An antibody Fv against a polymerase beta nucleotidyltransferase domain

The starting design is an antibody Fv whose loops sit across helices and neighbouring acidic residues of a bacterial polymerase beta nucleotidyltransferase domain-containing protein. All structures and binding effects here are computed, not measured, and may be mistaken.

Target: MTPILDLTPTQQALLMQLMQQFIPGIRVWAFGSRVKGNARPSSDLDLVVFSKPSQRSQVFALQEALEESNLPFNVDLLIWDEIPDNFKTTIQNGFIELGVNAARKR

Starting design: VH: QVQLVQSGAEVKKPGASVKVSCKASGYTSEAYAMHWVRQAPGQGLEWMGRILVVIDDEKYAPRLQDRVTMTRDTSTSTVYMELSSLRSEDTAVYYCARKDLPNYELFYWGQGTTVTVSS VL: DVVMTQSPLSLPVTLGQPASISCKSSQSLLRRNGKTFLNWFQQRPGQSPRRLIYEASNRASGVPDRFSGSGSGTDFTLKISRVEAEDVGVYYCMQQNGGTMTFGQGTRLEIK

HC and LC mark the binder's heavy and light chains, and numbered residues without either label are the target's. Numbering is sequential along each chain.

At the start, HC His35, HC Arg50 and HC Lys99 converge on Glu68, while HC Asp57 and HC Glu58 meet the loop at Asn70. HC Val54 and HC Ile55 rest on one helical stretch, and HC Leu101 and HC Tyr104 on another. LC Arg31 and LC Arg32 face Glu67, Asp46 and Asp76.

Problem: LC Arg31 forms salt bridges with Glu67 and Asp76 and a hydrogen bond with Asn74. Is predicted binding lower or higher after LC R31H?

Solution: Lower, so the start remains the working design. The variant cannot be placed reliably, but histidine, shorter and mostly neutral, probably cannot sustain those salt bridges.

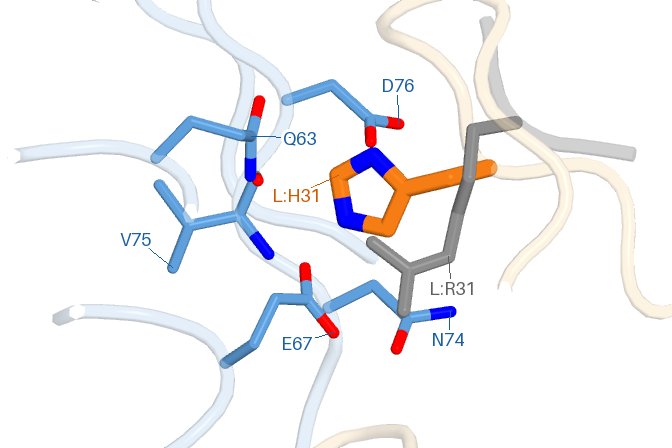
LC R31H overlaid on the earlier pose near Glu67, Asn74 and Asp76, with the old side chain gray, the new one orange and target residues blue. The close-ups each come from a single predicted structure, whose polar contacts are dashed; the text follows the consensus of the predictions, so the two can differ.

Problem: HC Ile55 rests on Gln17, while LC Gly98 and LC Gly99 graze Ser69 and Glu67 respectively. True or false: combining HC I55A, LC G98S and LC G99Q weakens predicted binding.

Solution: True, by a wide margin, and the design is dropped. Its pose is uncertain. Lost nonpolar contact or crowding at the former glycines could be responsible.

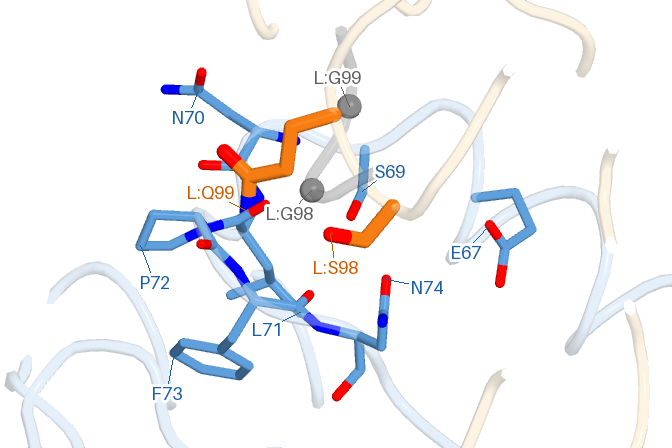
LC G98S and LC G99Q overlaid on the earlier pose near Glu67, Ser69 and Asn70.

Problem: The HC Glu58 backbone hydrogen-bonds to Asn70, HC Tyr104 lies against Glu64, and LC Gly99 brushes Glu67. If only improvements are worth making, does HC E58D with HC Y104D and LC G99S qualify?

Solution: It doesn't; predicted binding goes down. No dependable pose emerges. An aspartate beside Glu64 may be repelled, though the blame cannot be pinned on one mutation.

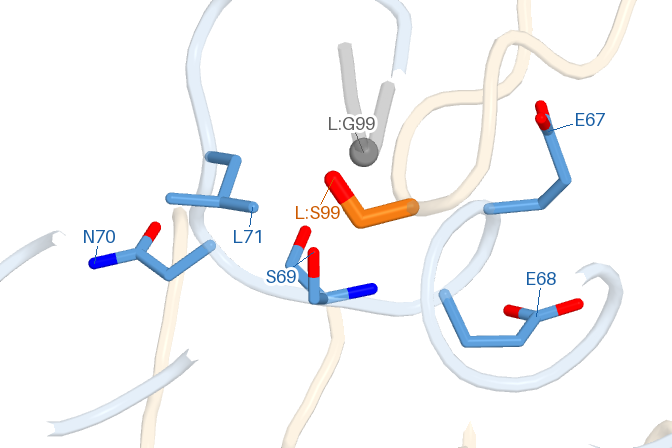
LC G99S overlaid on the earlier pose near Glu67, Glu68 and Ser69.

Problem: HC Asp57 touches and hydrogen-bonds to Asn70. Would HC D57E tighten or loosen the modelled grip?

Solution: Tighten it, and this becomes the working design. Glutamate bonds to both the side chain and backbone of Asn70 and also contacts Ser69. Its extra methylene probably brings the same acidic group within better reach of the loop.

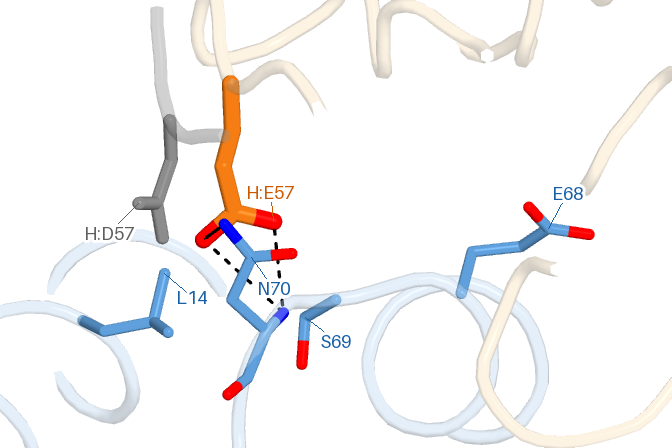
HC D57E beside Ser69 and Asn70.

Problem: HC Arg50 now forms a salt bridge with Glu68 and hydrogen-bonds to its backbone and to Asn70. Is computed binding lower or higher after HC R50I?

Solution: Lower, so arginine stays. Isoleucine merely leans on Glu68, and contacts shift elsewhere. A hydrocarbon side chain likely leaves this polar site short of partners.

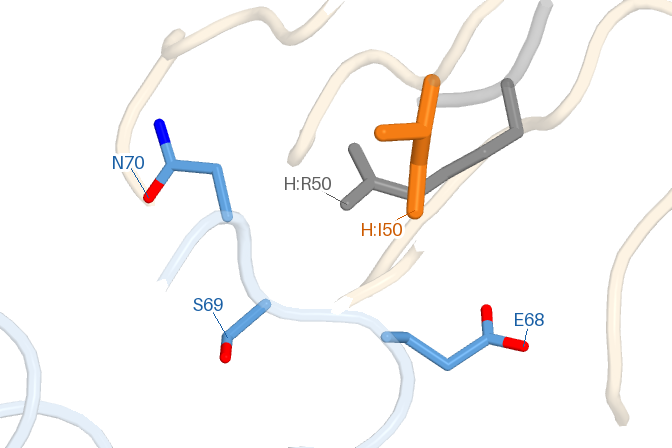
HC R50I beside Glu68, Ser69 and Asn70.

Problem: In the working design, LC Arg31 pairs with Glu67. True or false: the LC R31Y variant is expected to bind less tightly.

Solution: True, and it is set aside. Tyrosine lies against Asn74 without the salt bridge. As with histidine, the missing positive charge is the likely cost.

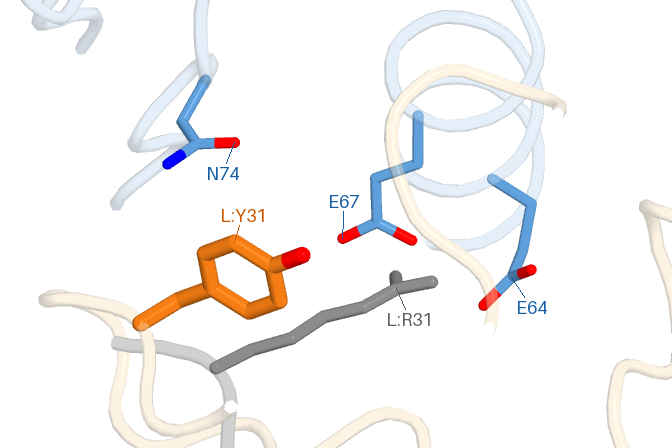
LC R31Y near Glu67 and Asn74.

Problem: LC Gly99 now makes a backbone-to-backbone hydrogen bond with Glu67. On a budget reserved for better binders, does LC G99S alone qualify?

Solution: No; predicted binding falls. Serine contacts Glu68 in place of that bond, and HC Tyr104 loses touch with Phe60. Glycine may allow a backbone shape that serine disfavors.

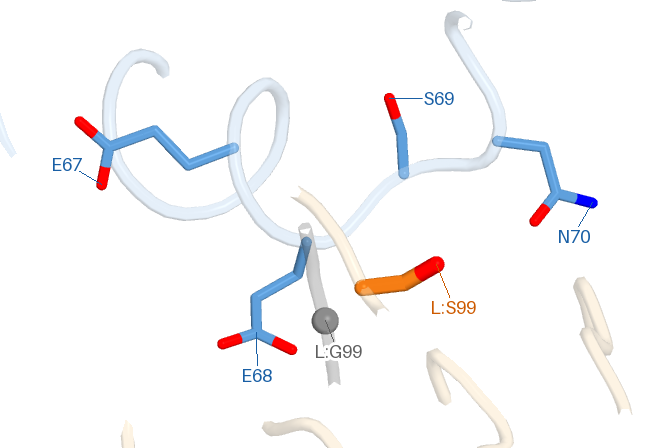
LC G99S beside Glu67 and Glu68.

Problem: HC Glu57 contacts Ser69 and hydrogen-bonds to Asn70. Would HC E57H tighten or loosen the predicted hold?

Solution: Loosen it greatly, so glutamate is kept. The variant has no trustworthy pose, but a rigid imidazole probably cannot reproduce the bonds of a flexible carboxylate side chain.

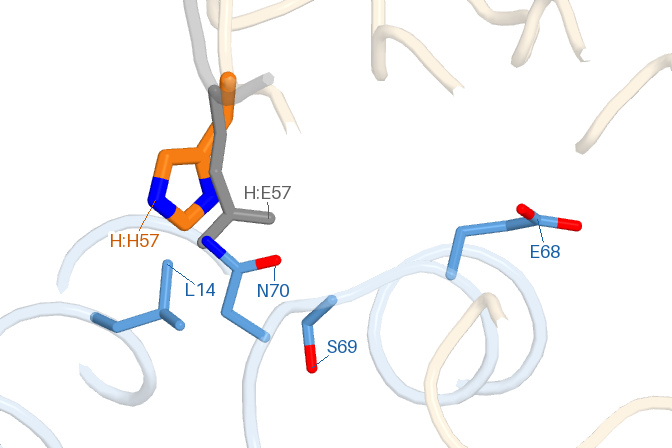
HC E57H near Ser69 and Asn70.

Problem: HC E57Y replaces the same glutamate at Ser69 and Asn70. Is predicted binding lower or higher?

Solution: Much lower, and glutamate again stays. The placement is uncertain here too. With both rings faring poorly, the site seems to prefer a slender acidic side chain.

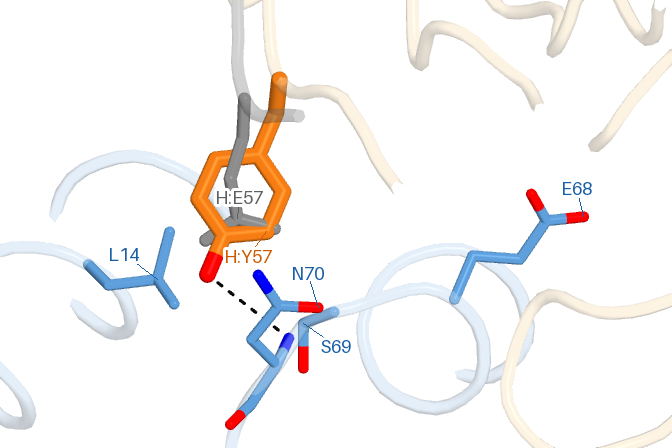
HC E57Y near Leu14, Ser69 and Asn70.

Problem: HC Arg50 engages Glu68 and Asn70. True or false: HC R50K binds less tightly than the working design in the prediction.

Solution: True, so it is not kept. Lysine bonds to the backbones of Glu68 and Ser69 but lacks the salt bridge and the Asn70 bond. Charge alone appears insufficient; arginine's broad guanidinium group may span partners that neither lysine nor isoleucine can.

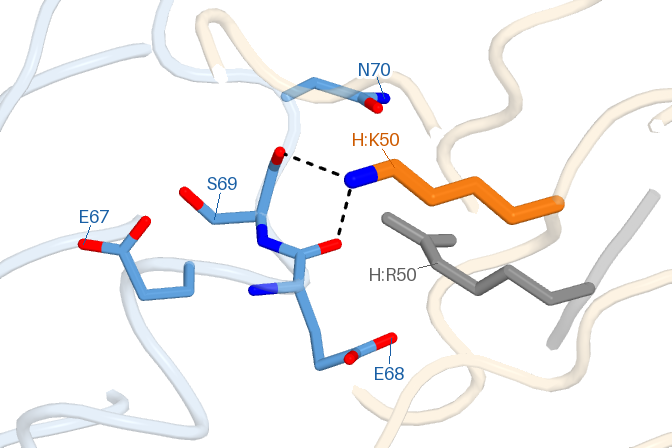
HC R50K beside Glu68, Ser69 and Asn70.

Problem: HC Pro102 sits against Ala61. If only stronger binding earns a place, does HC P102Y qualify?

Solution: It does; predicted binding rises sharply, and the mutation joins the working design. Tyrosine keeps Ala61 and reaches Phe22 and Ser57. Its ring probably covers surface between the helices that proline leaves exposed.

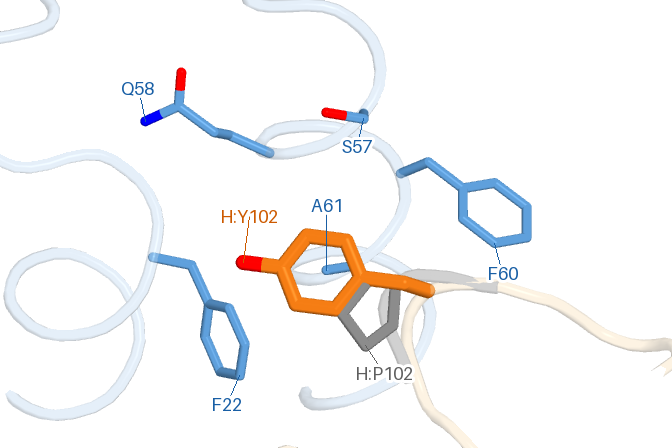
HC P102Y with Phe22, Ser57 and Ala61.

Problem: HC Ile55 nestles against Gln17 and Leu18. Would HC I55N tighten or loosen the computed grip?

Solution: Loosen it severely, so isoleucine remains. Asparagine finds no lasting contact, and neighbouring HC Val54 loses Gln21 and Phe22. A nonpolar side chain here likely anchors the loop tip to the helix.

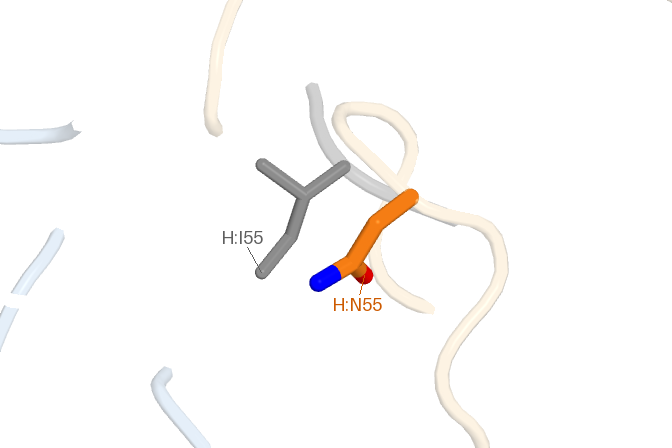
HC I55N with the old binder overlaid on the new pose and no target residue close enough to draw.

Problem: HC Leu52 touches Glu68 and Ser69, LC Arg32 pairs with Asp44, Asp46 and Asp76, and LC Gln96 now has no consistent partner. Is predicted binding lower or higher after HC L52Q, LC R32K and LC Q96R together?

Solution: Lower, and none is carried forward. LC Arg96 gains a salt bridge to Glu64, but LC Lys32 lacks the one to Asp76, and HC Gln52 only skims Ala65 and Glu68. The losses seem to outweigh the gain, though individual effects cannot be separated.

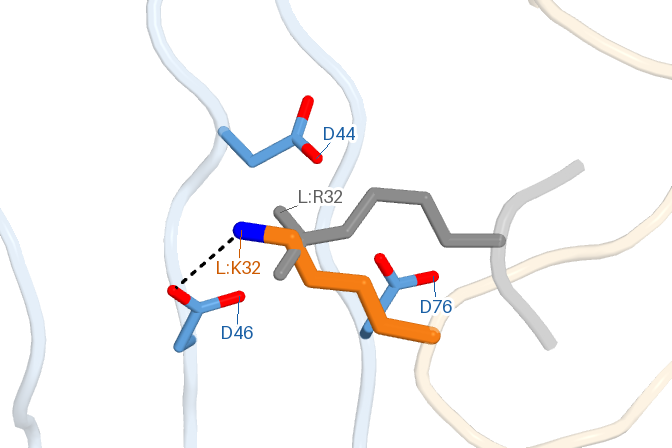
LC R32K with Asp44, Asp46 and Asp76.

Problem: HC Glu58 bonds to Asn70 through its backbone, HC Tyr104 touches Phe60 and hydrogen-bonds to Glu64, and LC Asn97 grazes Glu67. True or false: HC E58Q, HC Y104I and LC N97L together weaken predicted binding.

Solution: False; it strengthens, and all three enter the working design. HC Ile104 still lies on Phe60 and Glu64, without the hydrogen bond, and the other two positions keep their contacts. HC Lys59 newly engages Asn70 and the Ser69 backbone. That may help, as may shedding a negative charge near an acidic target, but no single mutation can be credited.

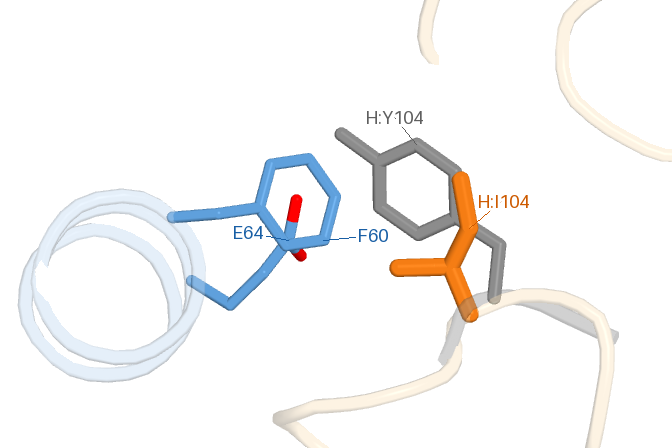
HC Y104I against Phe60 and Glu64.

Problem: HC Arg50 holds Glu68 and Asn70, HC Leu101 touches Phe22, Glu64 and Ala65, and HC Tyr102 covers Phe22, Ser57 and Ala61. Does HC R50G with HC L101A and HC Y102D qualify as an improvement?

Solution: It doesn't; predicted binding drops steeply. There is no reliable pose to interpret, but removing a salt bridge and nonpolar bulk while adding an acid plausibly suits this surface poorly.

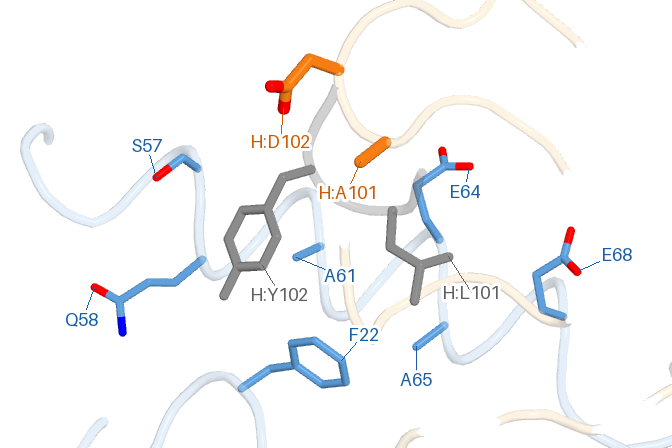
HC L101A and HC Y102D near Phe22, Ala61 and Ala65.

Problem: HC Leu101 fits against Phe22, Glu64 and Ala65. Would HC L101S tighten or loosen the modelled grip?

Solution: Loosen it greatly, so leucine is retained. Serine only brushes Phe60, and HC Tyr102 loses Phe22. Leucine probably fills space between the helices and supports the adjacent ring.

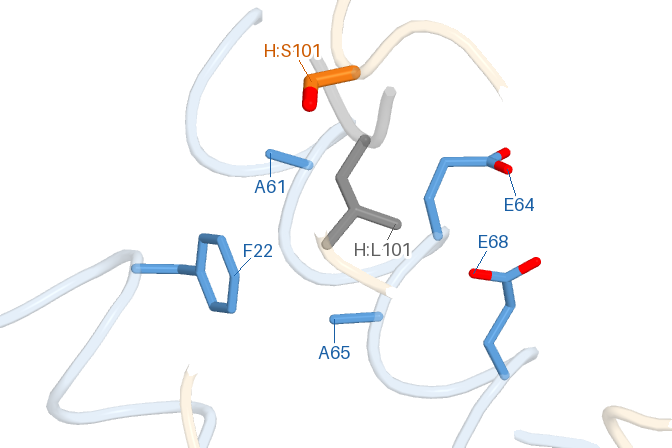
HC L101S near Phe22, Glu64 and Ala65.

The best design overall carries HC D57E, HC E58Q, HC P102Y, HC Y104I and LC N97L. It is predicted to bind far better than the start, with a confidently modelled interface.

Final design: VH: QVQLVQSGAEVKKPGASVKVSCKASGYTSEAYAMHWVRQAPGQGLEWMGRILVVIDEQKYAPRLQDRVTMTRDTSTSTVYMELSSLRSEDTAVYYCARKDLYNIELFYWGQGTTVTVSS VL: DVVMTQSPLSLPVTLGQPASISCKSSQSLLRRNGKTFLNWFQQRPGQSPRRLIYEASNRASGVPDRFSGSGSGTDFTLKISRVEAEDVGVYYCMQQLGGTMTFGQGTRLEIK

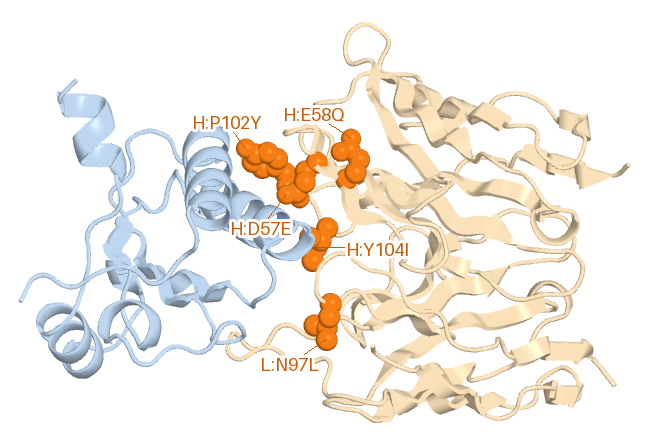
The final complex, with the target pale blue, the binder pale orange and side chains that differ from the start as orange spheres.

The predictions favor positive charge facing the target's acids, particularly HC Arg50 at Glu68 and LC Arg31 at Glu67. HC Lys99 and LC Arg32 add salt bridges, though neither is tested alone. At the Asn70 loop, HC Glu57 is preferred to aspartate, while LC Gly99 appears to let the backbone approach Glu67.

On the helices they favor nonpolar and aromatic bulk: HC Ile55 against Gln17 and Leu18, and HC Leu101 and HC Tyr102 around Phe22. They argue against replacing HC Arg50 or LC Arg31, putting rings in place of HC Glu57, enlarging LC Gly99, or trading HC Ile55 or HC Leu101 for small polar residues.